User: A phenylalanine lies among the acidic side chains on a helical face of this bacterial globin. How does a 63-residue minibinder meet it?

Target: MNYQIDNLIGEIGGESGIKILVDHFYDVMDVTPEVQTIRRMHPKNLSQSREHLFDFLVFRFGGEQRYLEKRGHPRMRARHMPFPIGKLERDQWLYCMDLALKKMNFDSELEDFIFVFFVEFADKMRNKD

Starting binder: MIKVYKDLIASFKNARRLPQPVYADVVEENAPDELKAEYKGIVKNVTDTINDLEEELKKEEAK

Co-folded model of the target and the binder:
């Protein structure tokens, strides 16, 4: 199985699949005591956070380019630079995403491919040790 | 954080197994040098992260 991240949207179940994944991710973050460090970095109301990640993943996985039309071509790191993102925050973020991916019941090869993408993505967001 | 680290370590080890078999063929199949370098970087990053998580887990277990 040879997956490509910029042509993955069909494998995930389209925009509906991405919406479900994003909702699982933030639901986990909202209710999981072990990740409250990263939760506290988000607004009390997560609706904008859900929309932002949804639009980004639709774009990144080869879907519609709403993210670019709404936000231009910003570097992801530049949009998140005001917040300290270290190894602890990355690990908590990845934990939420790992649990969300497991809820999707993908084949293990697809799940692991997507997980590696998120490992690289989360690492690029890091701005402290 | 013990549960977080243990679960992540397991997930990273599973993901490391998949990228190595799949991407080994990419390295051996006349892929562009930039793609080969990207693959090697991913494998190294995953491996380094496992080691870091295992160190953090040991610290938490010692508390």
């Amino acid at each position: 199985m040879n997956y490509q991240i910029d042509n993955l949207i069909g494998e995930i179940g389209g925009e509906s699949g991405i919406k479900i994944l994003v909702d699982h991710f933030y639901d986990v973050m909202d209710v999981t005591p072990e990740v409250q460090t990263i939760r506290r970095m988000h607004p009390k109301n997560l609706s904008q956070s859900r929309e932002h990640l949804f639009d980004f993943l639709v774009f990144r996985f080869g879907g519609e380019q709403r993210y670019l039309e709404k936000r231009g071509h910003p570097r992801m790191r530049a949009r998140h630079m005001p917040f300290p993102i270290g190894k602890l925050e990355r690990d908590q973020w990845l934990y939420c995403m790992d649990l969300a991916l497991k809820k999707m019941n993908f084949d293990s090869e697809l799940e692991d491919f997507i997980f590696v993408f998120f490992v690289e993505f989360a690492d690029k967001m890091r701005n402290k040790d | 954080m013990i549960k977080v680290y243990k679960d992540l370590i397991a997930s990273f080890k599973n993901a490391r197994r998949l990228p190595q078999p799949v991407y080994a063929d990419v390295v051996e199949e006349n892929a562009p040098d930039e793609l080969k370098a990207e693959y090697k970087g991913i494998v190294k990053n995953v491996t380094d992260t496992i080691n870091d998580l295992e160190e953090e887990l040991k610290k938490e277990e010692a508390k």

Reply: The structures and binding effects here are computed, not measured, and may be mistaken. The binder's first helix covers that residue, target Phe115, along with Leu94, Tyr95 and Val119. Its second helix meets target Lys87, Glu120 and Asp123.

User: What comes of mutating the binder's phenylalanine 12 to leucine and leucine 53 to alanine?

Reply: The pair is predicted to improve binding and becomes the incumbent, the design to beat. Phe12 packs against target Leu94, Phe115 and Val119, while Leu12 here keeps only Phe115. Ala53 gives up a faint touch on target Asp91. These contacts don't explain the gain.

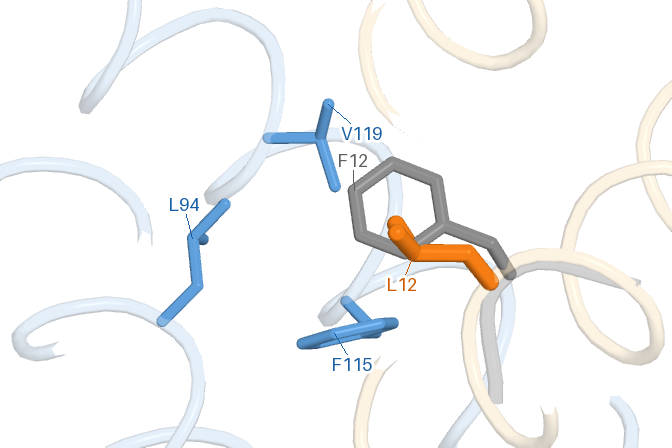
Phenylalanine 12 to leucine, with the old side chain gray, the new one orange, and target Leu94, Phe115 and Val119 blue. Only one of the repeated predictions is pictured each time, with dashes for its possible hydrogen bonds; the text goes by what most predictions agree on, which may be fewer bonds.

User: And asparagine 14 to lysine with asparagine 45 to threonine?

Reply: Predicted affinity increases, and both mutations carry forward. Asn14 only grazes target Asp112, whereas Lys14 forms a salt bridge with it and a hydrogen bond to Ser108. Thr45 sits more snugly against target Glu120 and Asp123. A positive charge plausibly suits this acidic patch, though either mutation could be responsible.

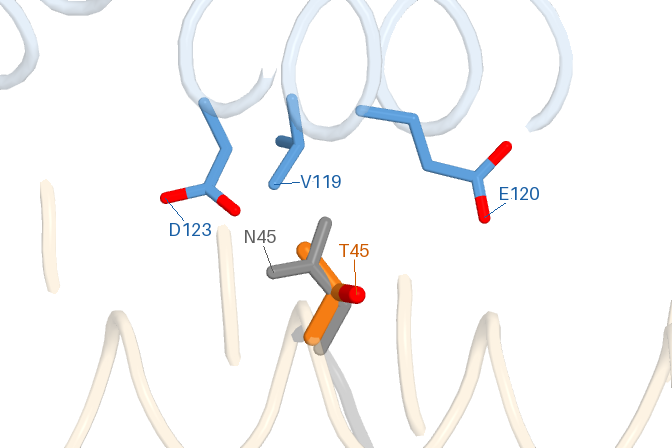
Asparagine 45 to threonine, beside target Val119, Glu120 and Asp123.

User: What about leucine 18 to methionine and glycine 41 to lysine?

Reply: Predicted binding is about the same, so the incumbent stays. Met18 keeps target Asp112 and trades Glu109 for Phe113. Gly41 brushes target Glu120, but Lys41 finds no lasting partner.

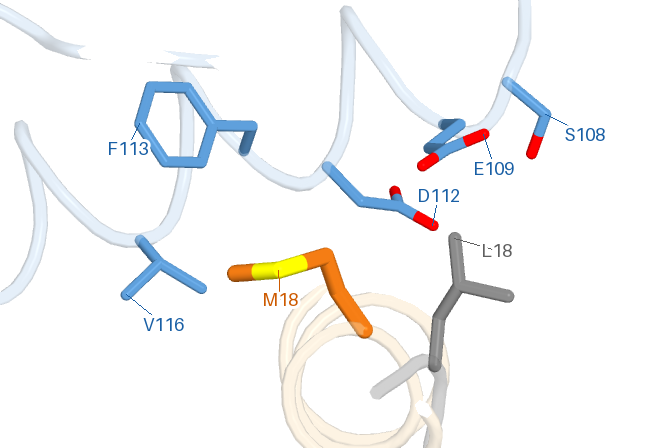
Leucine 18 to methionine, near target Glu109, Asp112 and Phe113.

User: How does proline 21 to glutamine fare?

Reply: It is a far better predicted binder and takes over as incumbent. Pro21 skims the target's first residues, and Gln21 has no stable contact. However, binder Leu18 gains target Met1 and Phe113, and binder Pro19 gains target Val116. Proline constrains the backbone and lacks an amide hydrogen, so replacing it may let this stretch of helix settle against the target.

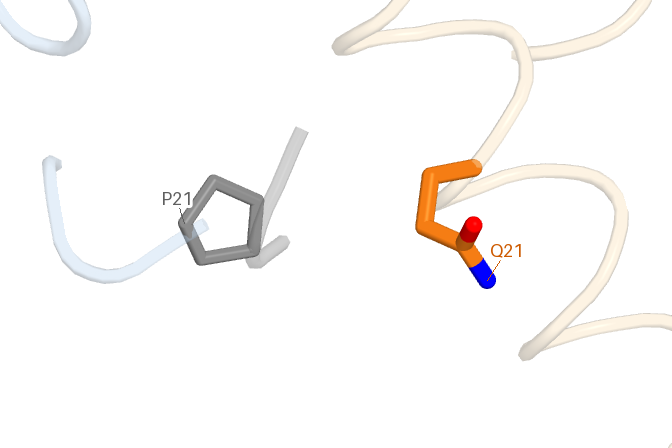
Proline 21 to glutamine, with the old binder laid onto the new pose and no target residue close enough to draw.

User: Lysine 14 to histidine?

Reply: It scores about level with the incumbent and is not kept. His14 hydrogen-bonds to target Asp112, perhaps offsetting the loss of the salt bridge and the bond to Ser108.

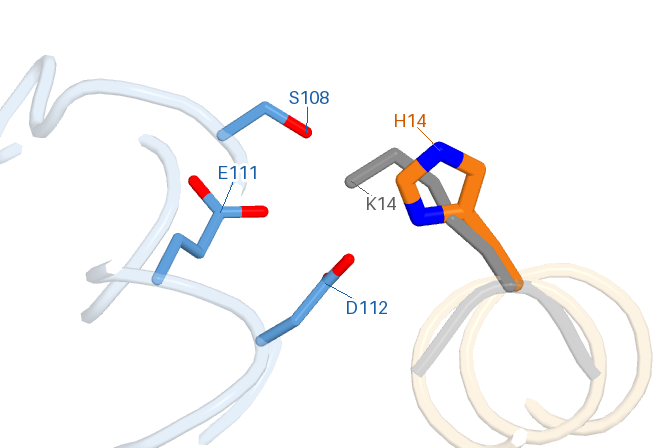
Lysine 14 to histidine, with target Ser108, Glu111 and Asp112.

User: What happens with aspartate 7 to arginine and aspartate 52 to asparagine?

Reply: Predicted affinity hardly moves, and neither is retained. Arg7 rests on target Tyr95 and Leu99, where Asp7 only grazes Tyr95 and Asp98. Position 52 exchanges salt bridges with target Lys87 and Arg90 for a hydrogen bond to Asp91. Gains and losses may cancel.

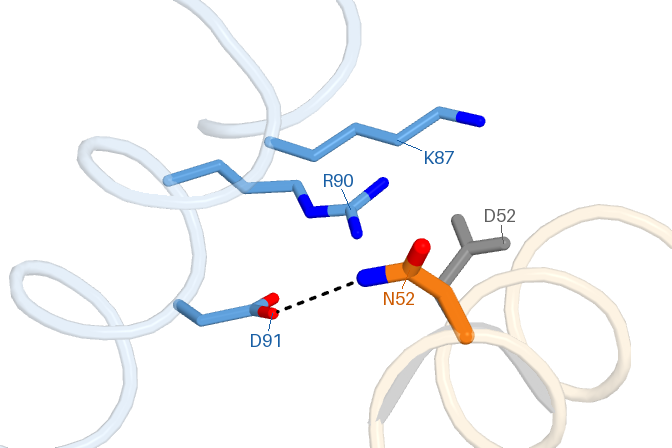
Aspartate 52 to asparagine, by target Lys87, Arg90 and Asp91.

User: And tyrosine 5 to histidine with leucine 18 to alanine?

Reply: This is a comparable predicted binder, so the incumbent stands. His5 keeps the contact with target Asp91 and adds a hydrogen bond. Ala18 loses target Met1, Glu109, Asp112 and Phe113, so that packing is either dispensable or compensated.

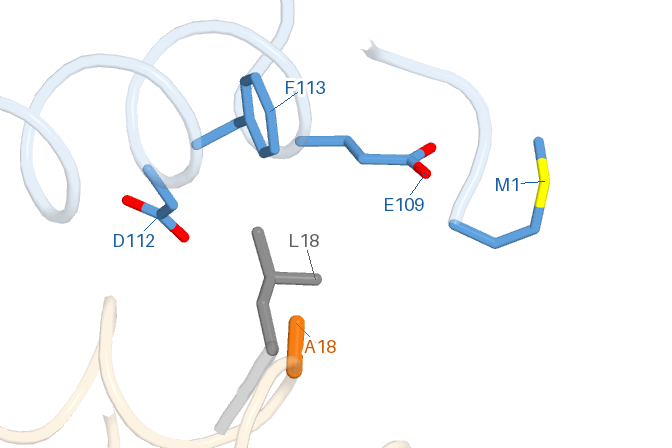
Leucine 18 to alanine, with target Met1, Glu109, Asp112 and Phe113.

User: How about serine 11 to tryptophan and threonine 49 to glutamine?

Reply: Together they are predicted to weaken binding. Trp11 spreads over target Tyr95, Asp98, Leu99, Lys102 and Phe115, but forfeits serine's hydrogen bonds to Asp98 and Lys102. Gln49 stays on target Arg90 and bonds to the backbone of Val119, while binder Thr45 and Val46 lose packing. Covering charged groups without bonding to them may be costly.

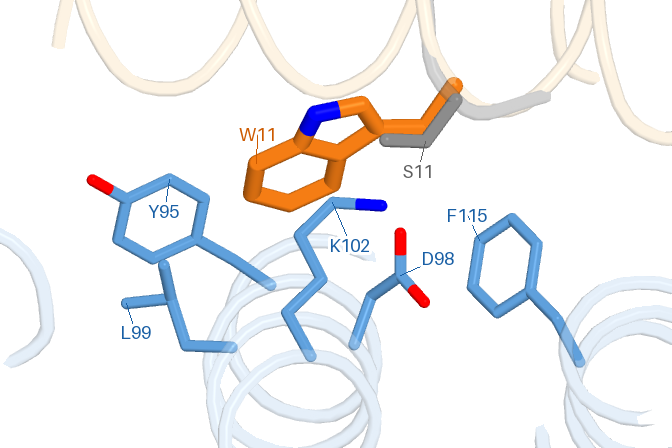
Serine 11 to tryptophan, among target Tyr95, Asp98, Lys102 and Phe115.

User: Valine 4 to tryptophan with lysine 14 to arginine?

Reply: This trial scores below the incumbent. Trp4 adds target Asp91 and Gln92 to valine's contacts with Glu34 and Tyr95, while binder Tyr5 loses Asp91. Arg14 leaves target Ser108 and Asp112 and lies near the positive Lys102. Repulsion, crowding or both could be the cause.

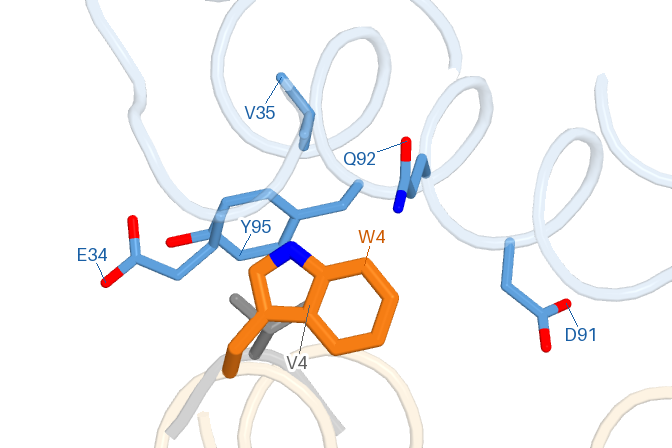
Valine 4 to tryptophan, near target Glu34, Asp91, Gln92 and Tyr95.

User: What do aspartate 7 to isoleucine and alanine 15 to leucine do?

Reply: Predicted affinity decreases. Ile7 firms up the contact with target Tyr95, and Leu15 reaches beyond target Asp112 to Phe115 and Val116. Yet binder Leu12 and Val46 both lose target Val119, suggesting that bulk at position 15 props the surfaces apart.

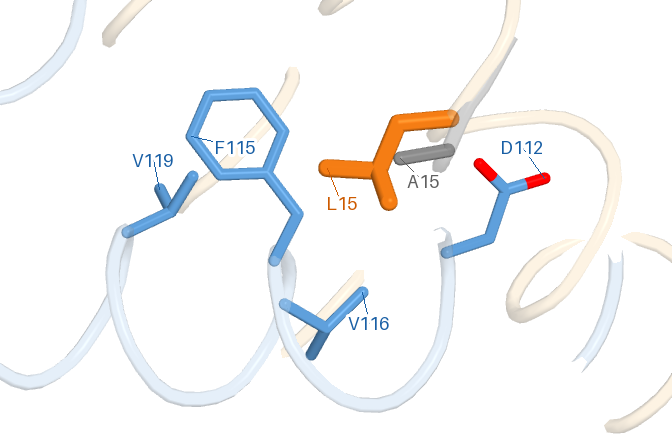
Alanine 15 to leucine, facing target Asp112, Phe115, Val116 and Val119.

User: And threonine 49 to tyrosine?

Reply: Predicted binding is essentially unchanged, and threonine stays. Thr49 simply leans on target Arg90, whereas Tyr49 hydrogen-bonds to Arg90 and Asp91 and touches Leu94. Lost packing by binder Thr45 and Val46 may offset that.

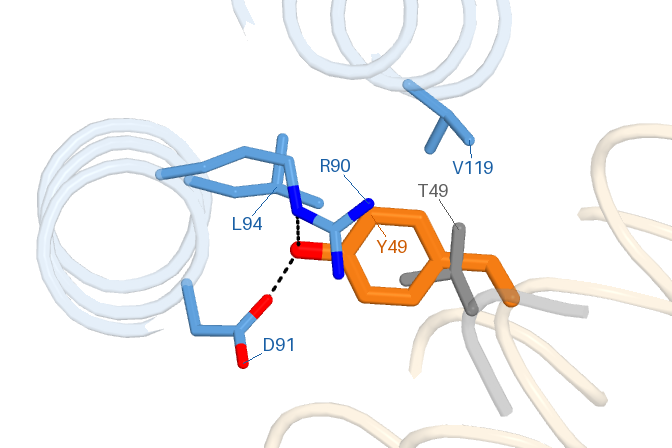
Threonine 49 to tyrosine, beside target Arg90, Asp91 and Leu94.

User: Isoleucine 42 to histidine?

Reply: It roughly ties with the incumbent, which remains. His42 keeps target Glu120, adding a hydrogen bond to it and a contact with Val116, but binder Leu12 slips off target Val119.

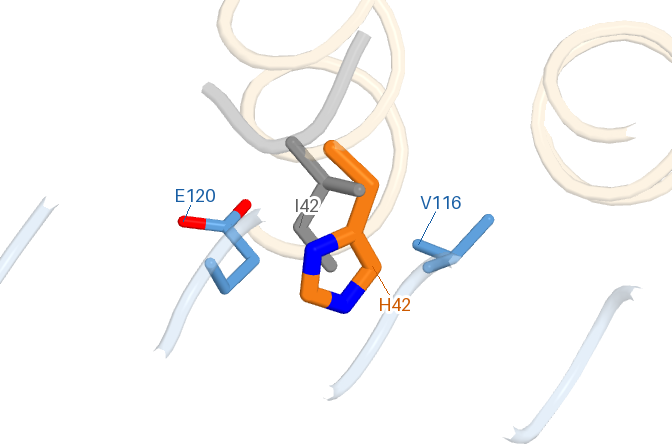
Isoleucine 42 to histidine, with target Val116 and Glu120.

User: What about aspartate 7 to glutamate and aspartate 25 to glutamine?

Reply: The pair has little predicted effect on binding and is left behind. The longer Glu7 lies more fully against target Tyr95, while position 25 has no persistent target contact in either form.

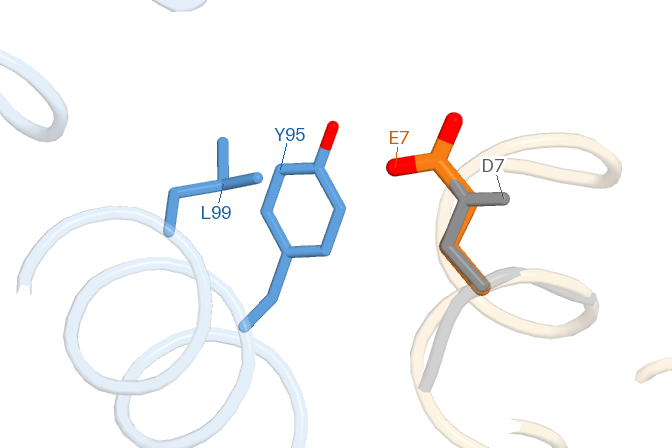
Aspartate 7 to glutamate, near target Tyr95 and Leu99.

User: Valine 4 to alanine?

Reply: Predicted affinity holds about steady, and valine is retained. Ala4 still reaches target Glu34 and Tyr95, so a small side chain seems sufficient.

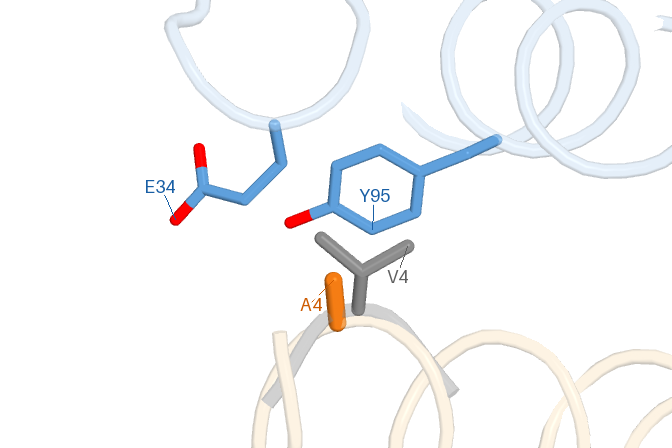
Valine 4 to alanine, by target Glu34 and Tyr95.

User: How do leucine 12 to glycine and threonine 45 to phenylalanine fare?

Reply: They make a poorer predicted binder. Gly12 loses target Val119 and scarcely reaches Phe115. Phe45 still lies against target Glu120 and Asp123, but lacks the incumbent's hydrogen bond to Glu120. Either loss could matter, and glycine may also loosen the helix.

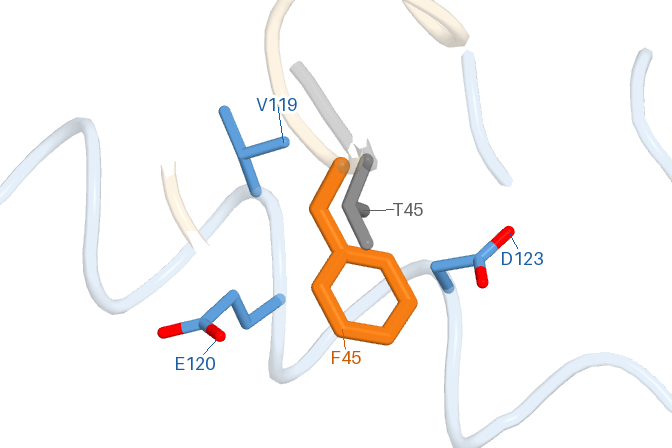
Threonine 45 to phenylalanine, with target Val119, Glu120 and Asp123.

User: And leucine 8 to glycine with alanine 15 to arginine?

Reply: These are predicted to impair binding. Gly8 abandons target Asp91 and Leu94. Where Ala15 just rests on target Asp112, Arg15 forms salt bridges with Asp98, Glu111 and Asp112. It also approaches target Lys102, which loses its hydrogen bond to binder Ser11. The new bridges apparently cannot repay the lost packing and that repulsion.

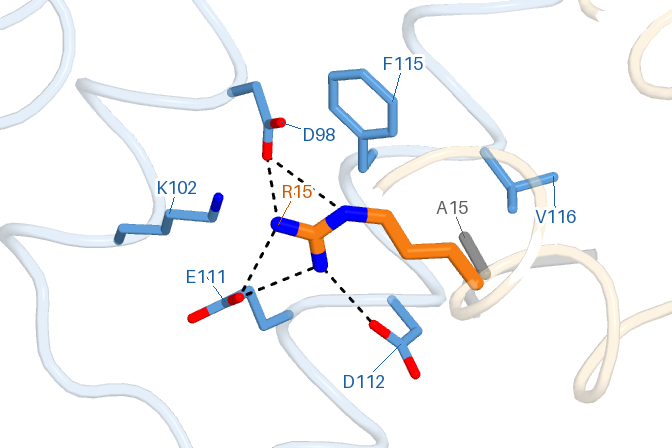
Alanine 15 to arginine, among target Asp98, Lys102, Glu111 and Asp112.

User: Which design ranks highest overall?

Reply: The one carrying Leu12, Lys14, Gln21, Thr45 and Ala53. It is a far better predicted binder than the start, with a confidently modelled interface.

Its sequence: MIKVYKDLIASLKKARRLPQQVYADVVEENAPDELKAEYKGIVKTVTDTINDAEEELKKEEAK

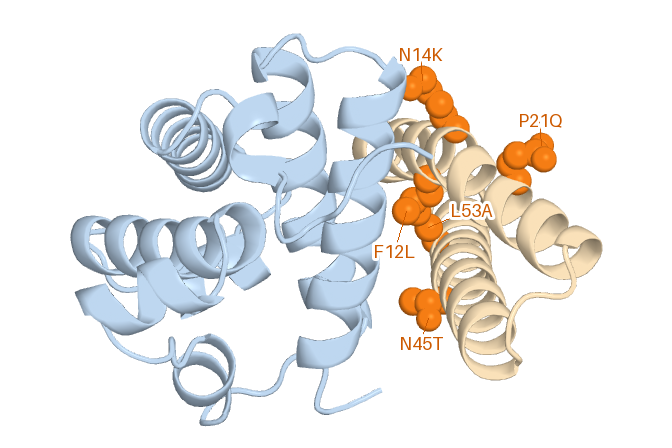
The whole complex, with the target pale blue, the binder pale orange and side chains that differ from the start as orange spheres.

User: So what does this target want from a binder?

Reply: The predictions favor medium-sized hydrophobic side chains at binder positions 8 and 12, covering target Leu94, Phe115 and Val119, with small residues at 11 and 15. Around that core they favor polar partners: Ser11 for target Asp98 and Lys102, lysine or histidine at 14 for target Asp112, and Thr45 for target Glu120. Binder Asp52 pairs with target Lys87 and Arg90, though it may be replaceable. The clearest preference is glutamine over proline at 21, probably through backbone shape.

The predictions disfavor glycine at 8 or 12, bulk at 11 or 15, large aromatics at 4 or 45, and arginine near target Lys102. Each of those warnings is inferred from paired mutations, so none is established alone.